Nanobody side-chain swaps against a VRR-NUC domain-containing protein

A leucine on a helix near the target's N-terminus marked this site, with aromatic rings of the starting nanobody gathered around it. None of these binders was made or tested, and all structures and binding effects are computed predictions.

Target, a VRR-NUC domain-containing protein: MTKSESDIQSLILIYVTSLPESFAFRMNTGVSNNDGRFTRYGIPGQPDIFMIYRGRFIGVEVKTKTGRQSEKQKQWQRNCERAGGIYILARSVDDVRDRLMSEGLL

Starting nanobody: QVQLQESGGGLVQAGGSLRLSCAASGSTSRIKFMGWYRQAPGKEREFVAGIFWSGSIYYADSVKGRFTISRDNDTVYLQMNSLKPEDTAVYYCAAYLPSYRGGSDLIDYWGQGTQVTVSS

Predicted structure:
């Protein structure tokens, strides 16, 4: 994740947590090493930010202006949307706000 | 651990200017972002402008070109020019300290707000 992408992600998180009765958090994927015991956490391709807002599950994947989804991210998106979730590919706070408005959540 | 004190609000005629200040005090070393939000009567609080300690700056579309955010140490300023009646709101300073990995990342600190009223 680039410095610019990290700033965009943090700003989006700040925005979504300011919404009334939202529940939002950042979640990472990876492998941890705890005294020689490897633990995998997260799901490959999962978005940077998860939220529940007004009964909807929403994943927000943050990219810079030129960033593109990986194949794992595209698959995660398809699984999410098939299950009835909302997936937002966001390059700004405005992208998130616009999508929430179009879904009737704002 | 962190307290935010806003100042600079007031009554101004349309087209005028105001400069808001927000001074952070207390355990400020972990602040990564400070910014301004506003709330008009009967509306939800909305983002106005923010500055990351990395130097990145972000504005809401409704204020781009009219408002300028800046930072001097632990004090953040919002210069508001070409004010419109639609800018009338209580303006809140906010500070963000990101949590450790795997935790909730929330705005942890808010000021009490300062009223900005723009008359025609």
């Amino acid at each position: 994740m680039t410095k610019s992408e990290s700033d965009i992600q943090s700003l989006i998180l700040i925005y979504v947590t300011s919404l009334p009765e939202s529940f939002a958090f950042r979640m990472n994927t990876g492998v941890s090493n705890n005294d020689g015991r490897f633990t995998r956490y997260g799901i490959p391709g999962q978005p940077d930010i998860f939220m529940i807002y007004r009964g909807r599950f929403i994943g927000v994947e943050v990219k810079t202006k030129t960033g593109r989804q990986s194949e794992k991210q595209k698959q995660w998106q398809r699984n999410c949307e098939r299950a009835g979730g909302i997936y937002i590919l966001a390059r700004s706070v405005d992208d998130v706000r616009d999508r929430l408005m179009s879904e009737g959540l704002l | 651990q962190v307290q935010l004190q806003e100042s600079g609000g007031g009554l101004v005629q349309a087209g005028g200017s105001l400069r808001l200040s927000c001074a952070a005090s207390g355990s400020t070393s972990r602040i990564k972002f400070m910014g301004w939000y506003r709330q008009a009567p009967g509306k939800e609080r909305e983002f106005v402008a923010g500055i990351f300690w990395s130097g990145s700056i972000y504005y809401a579309d409704s204020v781009k070109g009219r408002f300028t955010i800046s930072r001097d140490n632990d004090t953040v300023y919002l210069q508001m020019n070409s004010l419109k009646p639609e800018d009338t709101a209580v303006y809140y300073c906010a500070a963000y300290l990101p949590s450790y990995r795997g935790g909730s990342d929330l705005i942890d600190y808010w000021g009490q707000g300062t009223q900005v009223t723009v008359s025609s």

Numbering runs sequentially along each chain, not by an antibody scheme. That leucine, target Leu11, met binder Phe33, Phe47, Phe52 and Tyr58. Binder Phe33 and Tyr96 lay against target Ile14, binder Ser54 and Ser56 hydrogen-bonded to target Asp7, and binder Asp105 paired with target Arg26. All swaps were in the binder, and each step was compared with the reference, the best design up to that point.

Step 1. In this binder, Phe52Tyr was predicted to reduce binding sharply. Phe52, in CDR2, had rested on target Asp7, Ser10 and Leu11, whereas the tyrosine variant could not be placed reliably. The only addition was a hydroxyl, which suggests little room or no polar partner at the ring's tip.

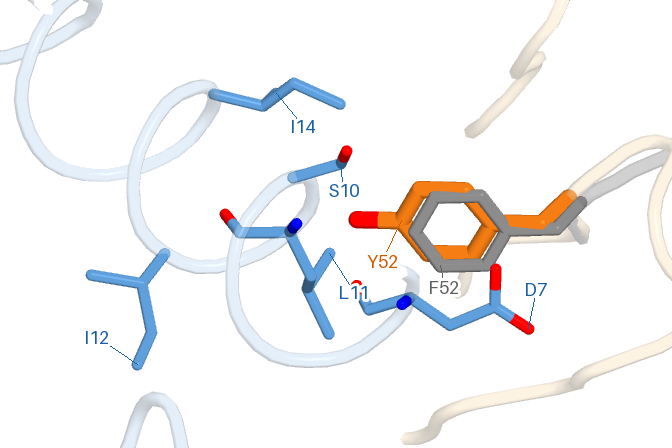
Phe52Tyr laid onto the reference pose near target Asp7, Ser10, Leu11 and Ile14, with the old side chain gray, the new one orange and target residues blue. Only one of the repeated predictions is pictured each time, with dashes for its possible hydrogen bonds; the discussion ignores those that don't recur across predictions.

Step 2. Upon Leu106Ile, the complex was predicted to form more readily. The CDR3 leucine had no lasting contact, but isoleucine, which branches closer to the backbone, settled against target Leu13. The pose shifted: binder framework residues Tyr37, Glu46 and Phe47 gained contacts with target Tyr15, Arg97 and Val93 respectively, while binder Ser54 lost its hydrogen bond to target Asp7. The benefit may have come from this reseating as much as from the new hydrophobic contact. This became the reference.

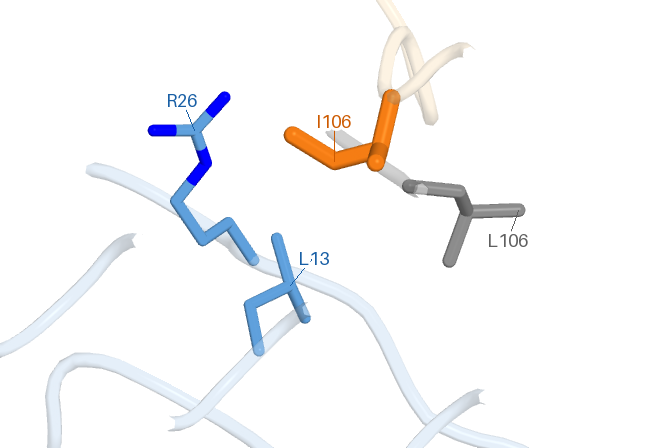
Leu106Ile near target Leu13 and Arg26, with the old binder laid onto the new pose.

Step 3. Variant Tyr96Leu behaved as a compromised binder in the prediction. In CDR3, Tyr96 had covered target Ile14 and hydrogen-bonded to target Arg26. Leucine could not make that bond and only grazed Ile14. The pose moved, and framework contacts with target Tyr15, Arg97 and Leu106 were lost, so in these surroundings the ring seemed to help seat the binder.

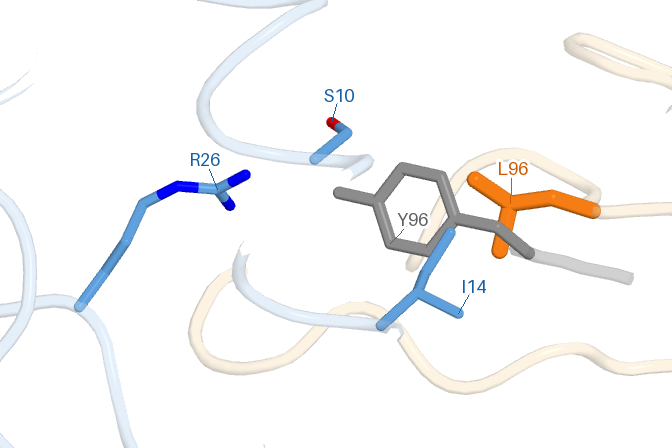
Tyr96Leu with target Ser10, Ile14 and Arg26.

Step 4. The bottom line on Phe52Ser was much poorer predicted binding. No credible pose emerged. Serine is small and polar, and probably could not replace the broad face that the CDR2 ring had presented to target Asp7, Ser10 and Leu11.

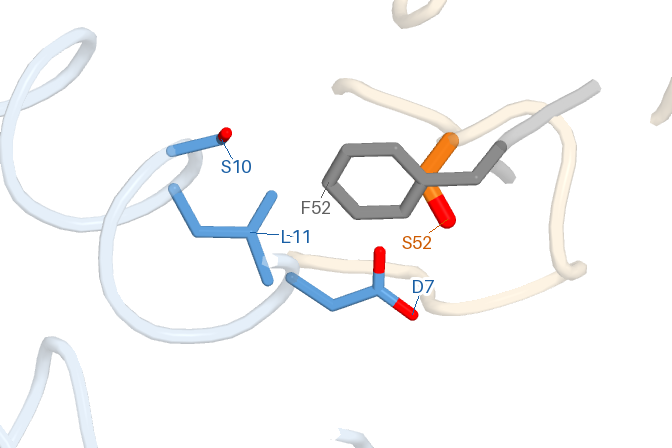
Phe52Ser with target Asp7, Ser10 and Leu11.

Step 5. The Phe33Leu/Ser56Gly/Tyr96Leu/Asp108Leu variant was expected to gain a great deal of affinity. Leu33, in CDR1, kept the ring's contacts with target Leu11 and Ile14, while Gly56 gave up a hydrogen bond to target Asp7. Leu96 lost the bond to target Arg26 but this time lay against Ile14. So did Leu108, in CDR3, where aspartate had only brushed target Thr17. Binder Lys32 and Ser104 also engaged target Ser10 and Arg26, respectively. The leucines plausibly enclosed Ile14 together, though no single swap could be credited. All four were carried into the new reference, including Tyr96Leu, which had been unfavorable alone.

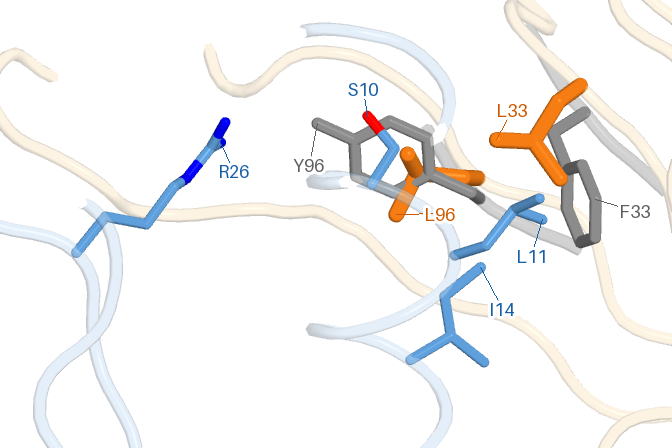
Phe33Leu and Tyr96Leu with target Ser10, Leu11, Ile14 and Arg26.

Step 6. The binder bearing Ser54Asp was predicted to stick to the target better than the reference. This CDR2 serine had been left with only a faint contact to target Asp7. Aspartate lay against target Lys3 and formed a salt bridge with it, apparently outweighing the nearby negative charge of Asp7. This design became the reference.

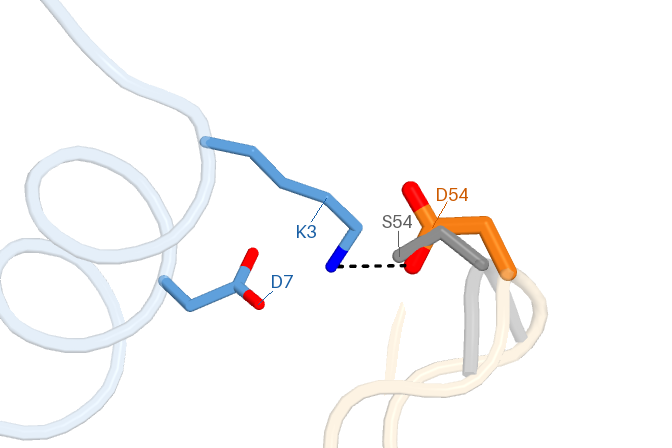
Ser54Asp with target Lys3 and Asp7.

Step 7. In this binder, Lys32His/Phe52Met/Ser104Trp/Asp105Trp greatly reduced computed binding. His32 lost the lysine's hydrogen bond to target Ser10, and Met52 retained target Asp7 and Leu11 but also let go of Ser10. In CDR3, Trp104 made less contact with target Arg26 than serine had, while Trp105 reached target Phe23 and Phe25. That aromatic contact evidently did not compensate, but the cost could not be assigned to one swap.

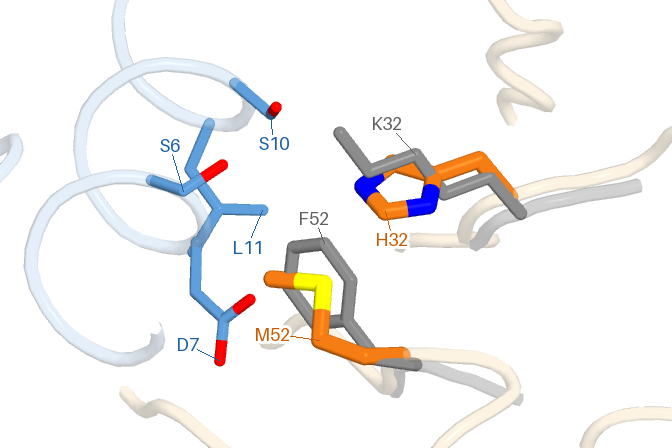
Phe52Met and Lys32His with target Ser6, Asp7, Ser10 and Leu11.

Step 8. Upon Arg30Ser/Leu33Phe/Ile106Leu/Leu108Lys, the modelled complex formed far less readily. It had no dependable pose. Arg30 had made no regular contact, but the other positions had covered target Leu11, Leu13 and Ile14. Reversing the step 2 swap and placing a charged lysine beside Ile14 were both plausible liabilities.

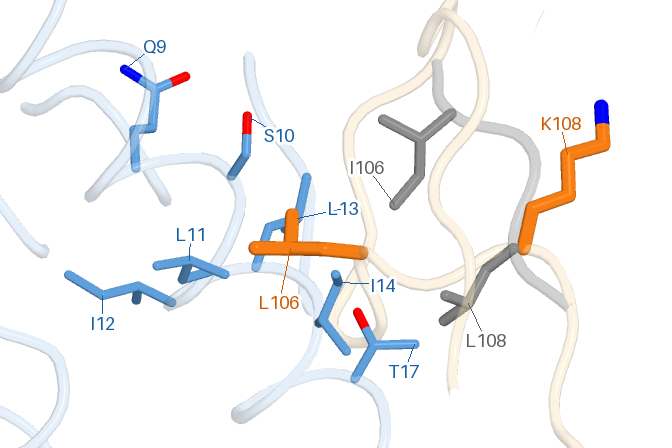
Ile106Leu and Leu108Lys laid onto the reference pose near target Leu11, Leu13, Ile14 and Thr17.

Step 9. Variant Phe52Met/Gly56Ser/Leu96Pro/Ser104Leu was modelled as a severely compromised binder. Its placement was uncertain, so no new contacts could be read. It removed the ring over target Leu11 and changed the binder's partners for target Ile14 and Arg26. Proline may also have distorted the base of CDR3.

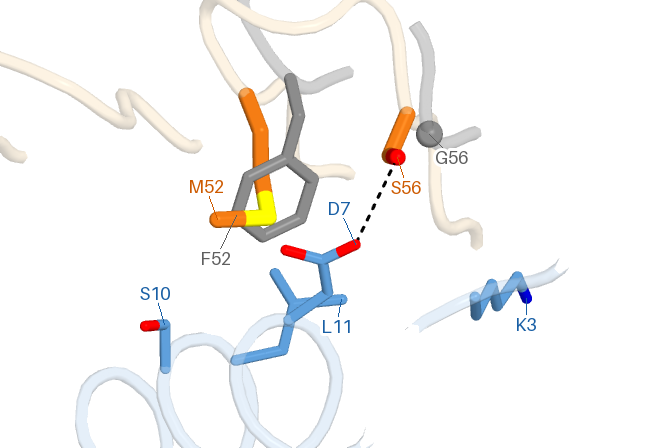
Phe52Met and Gly56Ser with target Lys3, Asp7, Ser10 and Leu11.

Step 10. For Phe52Tyr/Asp54Glu/Ala94Leu/Leu108Tyr, the bottom line was far poorer predicted binding. No convincing complex resulted. Every swap enlarged a side chain, with binder positions 94 and 108 both next to target Ile14, so crowding was possible. Phe52Tyr had already been very costly alone, leaving open whether glutamate could serve target Lys3 as aspartate had.

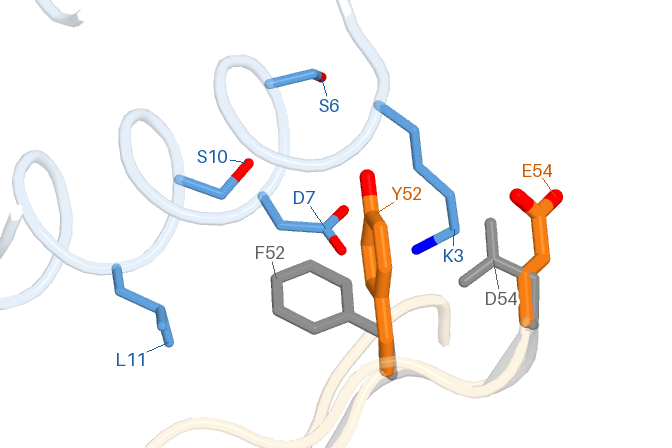
Phe52Tyr and Asp54Glu laid onto the reference pose near target Lys3, Asp7, Ser10 and Leu11.

Step 11. The Gly50Asn/Tyr58Phe/Ala94Asp/Asp105Glu variant was expected to lose much of its affinity. Its pose was unresolved. Binder Gly50 and Ala94 had sat at the edges of target Leu11 and Ile14, nonpolar surroundings likely to suit larger polar groups poorly. Phe58 also lacked the hydroxyl that had bonded to target Asp7. These effects could not be separated here.

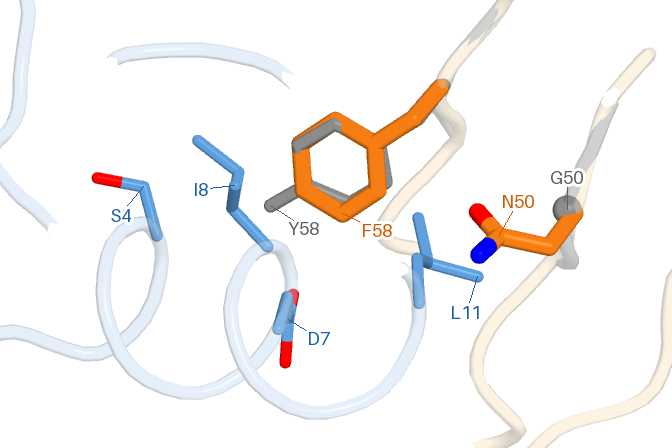
Tyr58Phe and Gly50Asn laid onto the reference pose near target Ser4, Asp7, Ile8 and Leu11.

Step 12. The binder bearing Asp54Asn was predicted to hold the target less well than the reference. Asparagine, similar in shape but neutral, lost the salt bridge to target Lys3 and only skimmed target Asp7. Binder Tyr58 picked up contacts with Lys3 and the backbone of target Ser4, while binder Glu46 lost its pairing with target Arg97. With serine and asparagine both trailing aspartate, the negative charge looked like the useful feature.

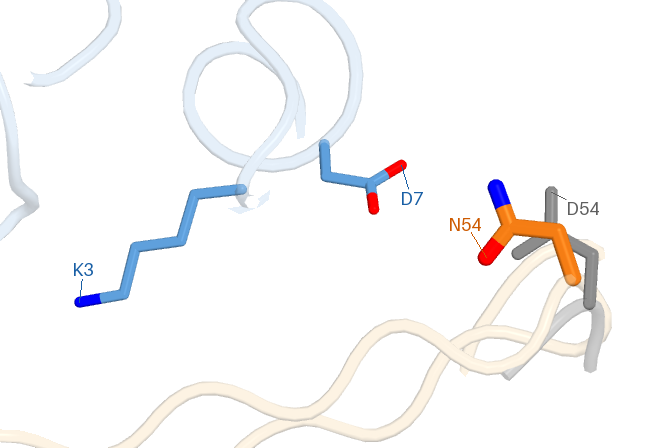
Asp54Asn with target Lys3 and Asp7.

Step 13. In this binder, Lys32Thr/Phe52Tyr/Asp54Gln/Tyr58Gln was predicted to weaken binding severely. No trustworthy pose was found. The swaps replaced the binder's polar partners for target Ser10, Lys3 and Asp7, and took away the Tyr58 ring from target Ile8 and Leu11. Phe52Tyr alone might have sufficed, so little could be inferred about the others.

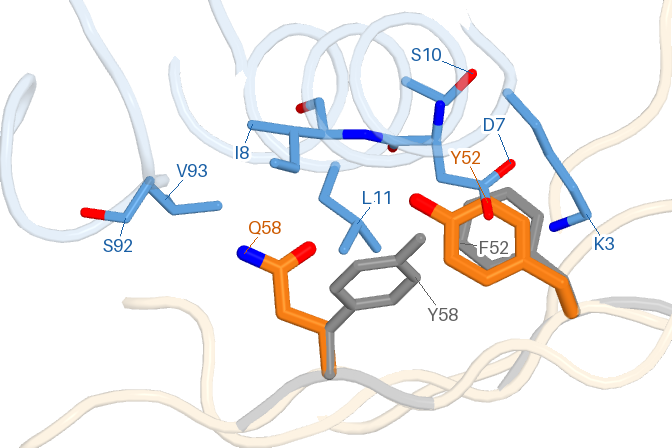
Phe52Tyr and Tyr58Gln laid onto the reference pose near target Lys3, Asp7, Ile8, Ser10 and Leu11.

Step 14. Upon Leu33Phe/Leu96Tyr/Ile106Leu/Leu108Glu, the complex was computed to form much less readily. The binder had no well-defined position. Three swaps restored starting residues and the fourth returned an acid to position 108, dismantling the aliphatic cover over target Leu13 and Ile14. This fitted steps 2 and 5 without singling out a cause.

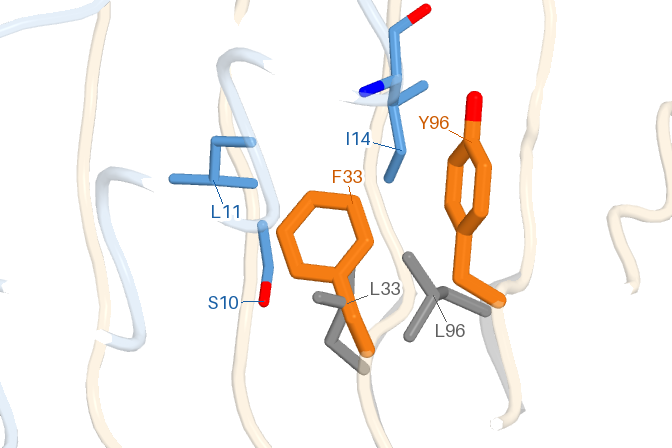
Leu33Phe and Leu96Tyr laid onto the reference pose near target Ser10, Leu11 and Ile14.

Step 15. Variant Leu108Ser behaved as a much weaker binder in the model. Leucine had pressed against target Ile14, whereas serine merely brushed target Thr17, as the original aspartate had. Binder Leu96 gained contact with target Ser10, but framework Glu44 lost target Leu19, Pro20 and Arg54. This single swap suggested that Leu108 both shielded Ile14 and steadied the framework contacts.

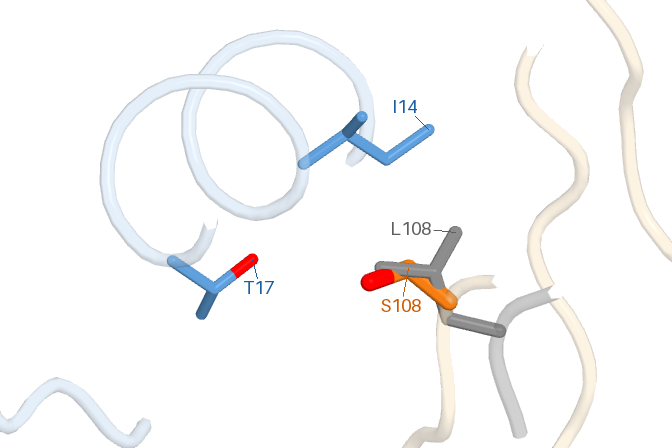
Leu108Ser with target Ile14 and Thr17.

Step 16. The bottom line on Tyr58Phe was much poorer predicted binding. The CDR2 ring still lay on target Asp7, Ile8 and Leu11, but its hydrogen bond to Asp7 was gone. That pointed to the hydroxyl as an important anchor, the opposite of the preference at binder position 52.

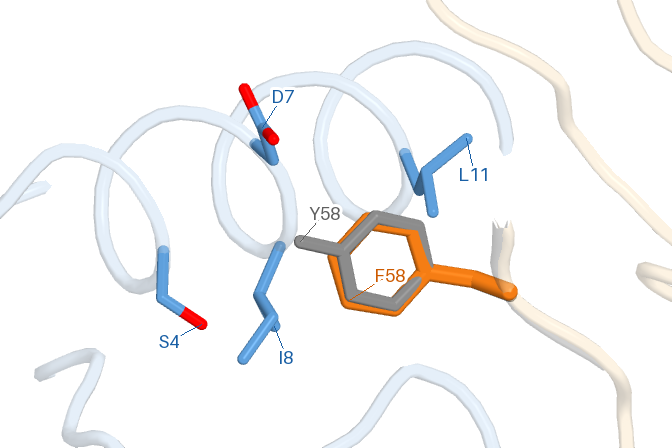
Tyr58Phe with target Ser4, Asp7, Ile8 and Leu11.

Step 17. The Asp105Ile variant was expected to keep roughly the affinity of the reference. The CDR3 aspartate, once paired with target Arg26, had by now only a marginal contact with it. Isoleucine found no stable partner, although binder Ile106 gained contact with target Thr17. The position seemed to contribute little in this pose, and the swap was not kept.

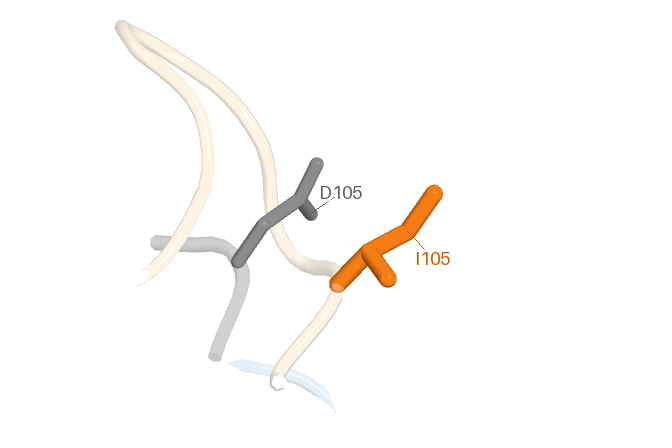
Asp105Ile, with no target residue close enough to be drawn.

Step 18. The binder bearing Trp53Ser/Gly56Asp/Gly103Ser/Ile106Leu was predicted to stick far worse than the reference. It could not be positioned with any certainty. Trp53 had made no persistent contact, and Gly103 had only skirted target Asn28. Asp56 may have been repelled by target Asp7, and Leu106 undid the swap that had reached target Leu13, but neither effect was isolated.

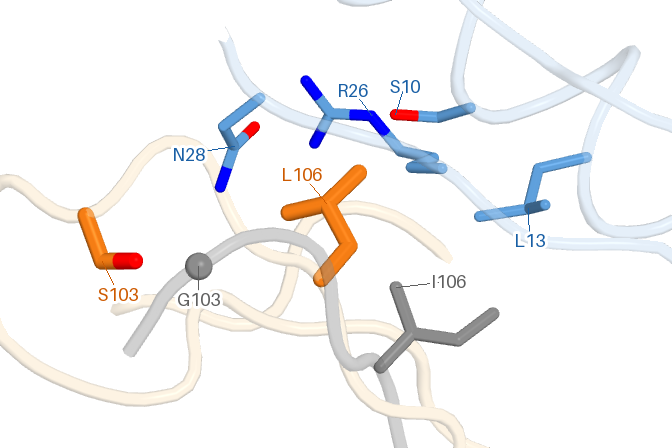
Ile106Leu and Gly103Ser with target Ser10, Leu13, Arg26 and Asn28.

The best design overall came from step 6 and carried Phe33Leu/Ser54Asp/Ser56Gly/Tyr96Leu/Ile106/Asp108Leu, with Ile106 replacing the starting leucine. Its predicted binding was far better than the start's, and its interface was modelled with confidence.

Final nanobody: QVQLQESGGGLVQAGGSLRLSCAASGSTSRIKLMGWYRQAPGKEREFVAGIFWDGGIYYADSVKGRFTISRDNDTVYLQMNSLKPEDTAVYYCAALLPSYRGGSDIILYWGQGTQVTVSS

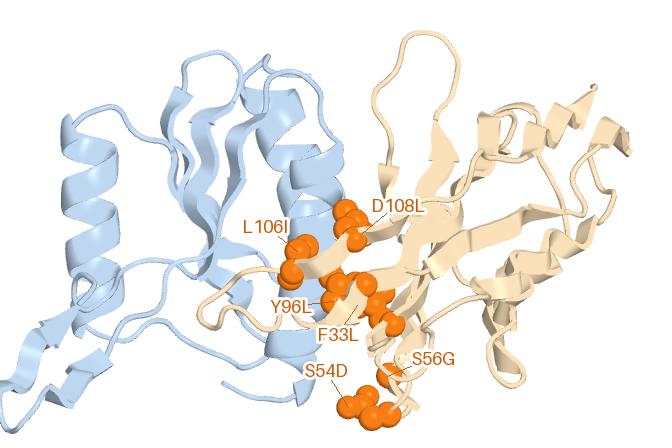
The whole final complex, with the target pale blue, the binder pale orange and side chains that differ from the start as orange spheres.

The predictions favored a close hydrophobic cover over target Leu11, Leu13 and Ile14. Around Ile14 that meant binder leucines at 33, 96 and 108, with the clearest evidence for Leu108; Leu96 was favorable only as part of the group. Isoleucine at binder 106 suited Leu13, and phenylalanine at binder 52 suited Leu11. At the polar end of the helix, the models preferred the hydroxyl of binder Tyr58 for target Asp7 and the charge of binder Asp54 for target Lys3. Binder Lys32 and framework Tyr37, Glu44, Glu46, Phe47 and Trp110 extended the interface, though none was varied alone, while binder position 105 tolerated losing its charge.

The predictions argued against tyrosine or serine at binder 52, neutral replacements for Asp54, removing the Tyr58 hydroxyl, and polar or charged side chains at binder 108 beside the target's Ile14.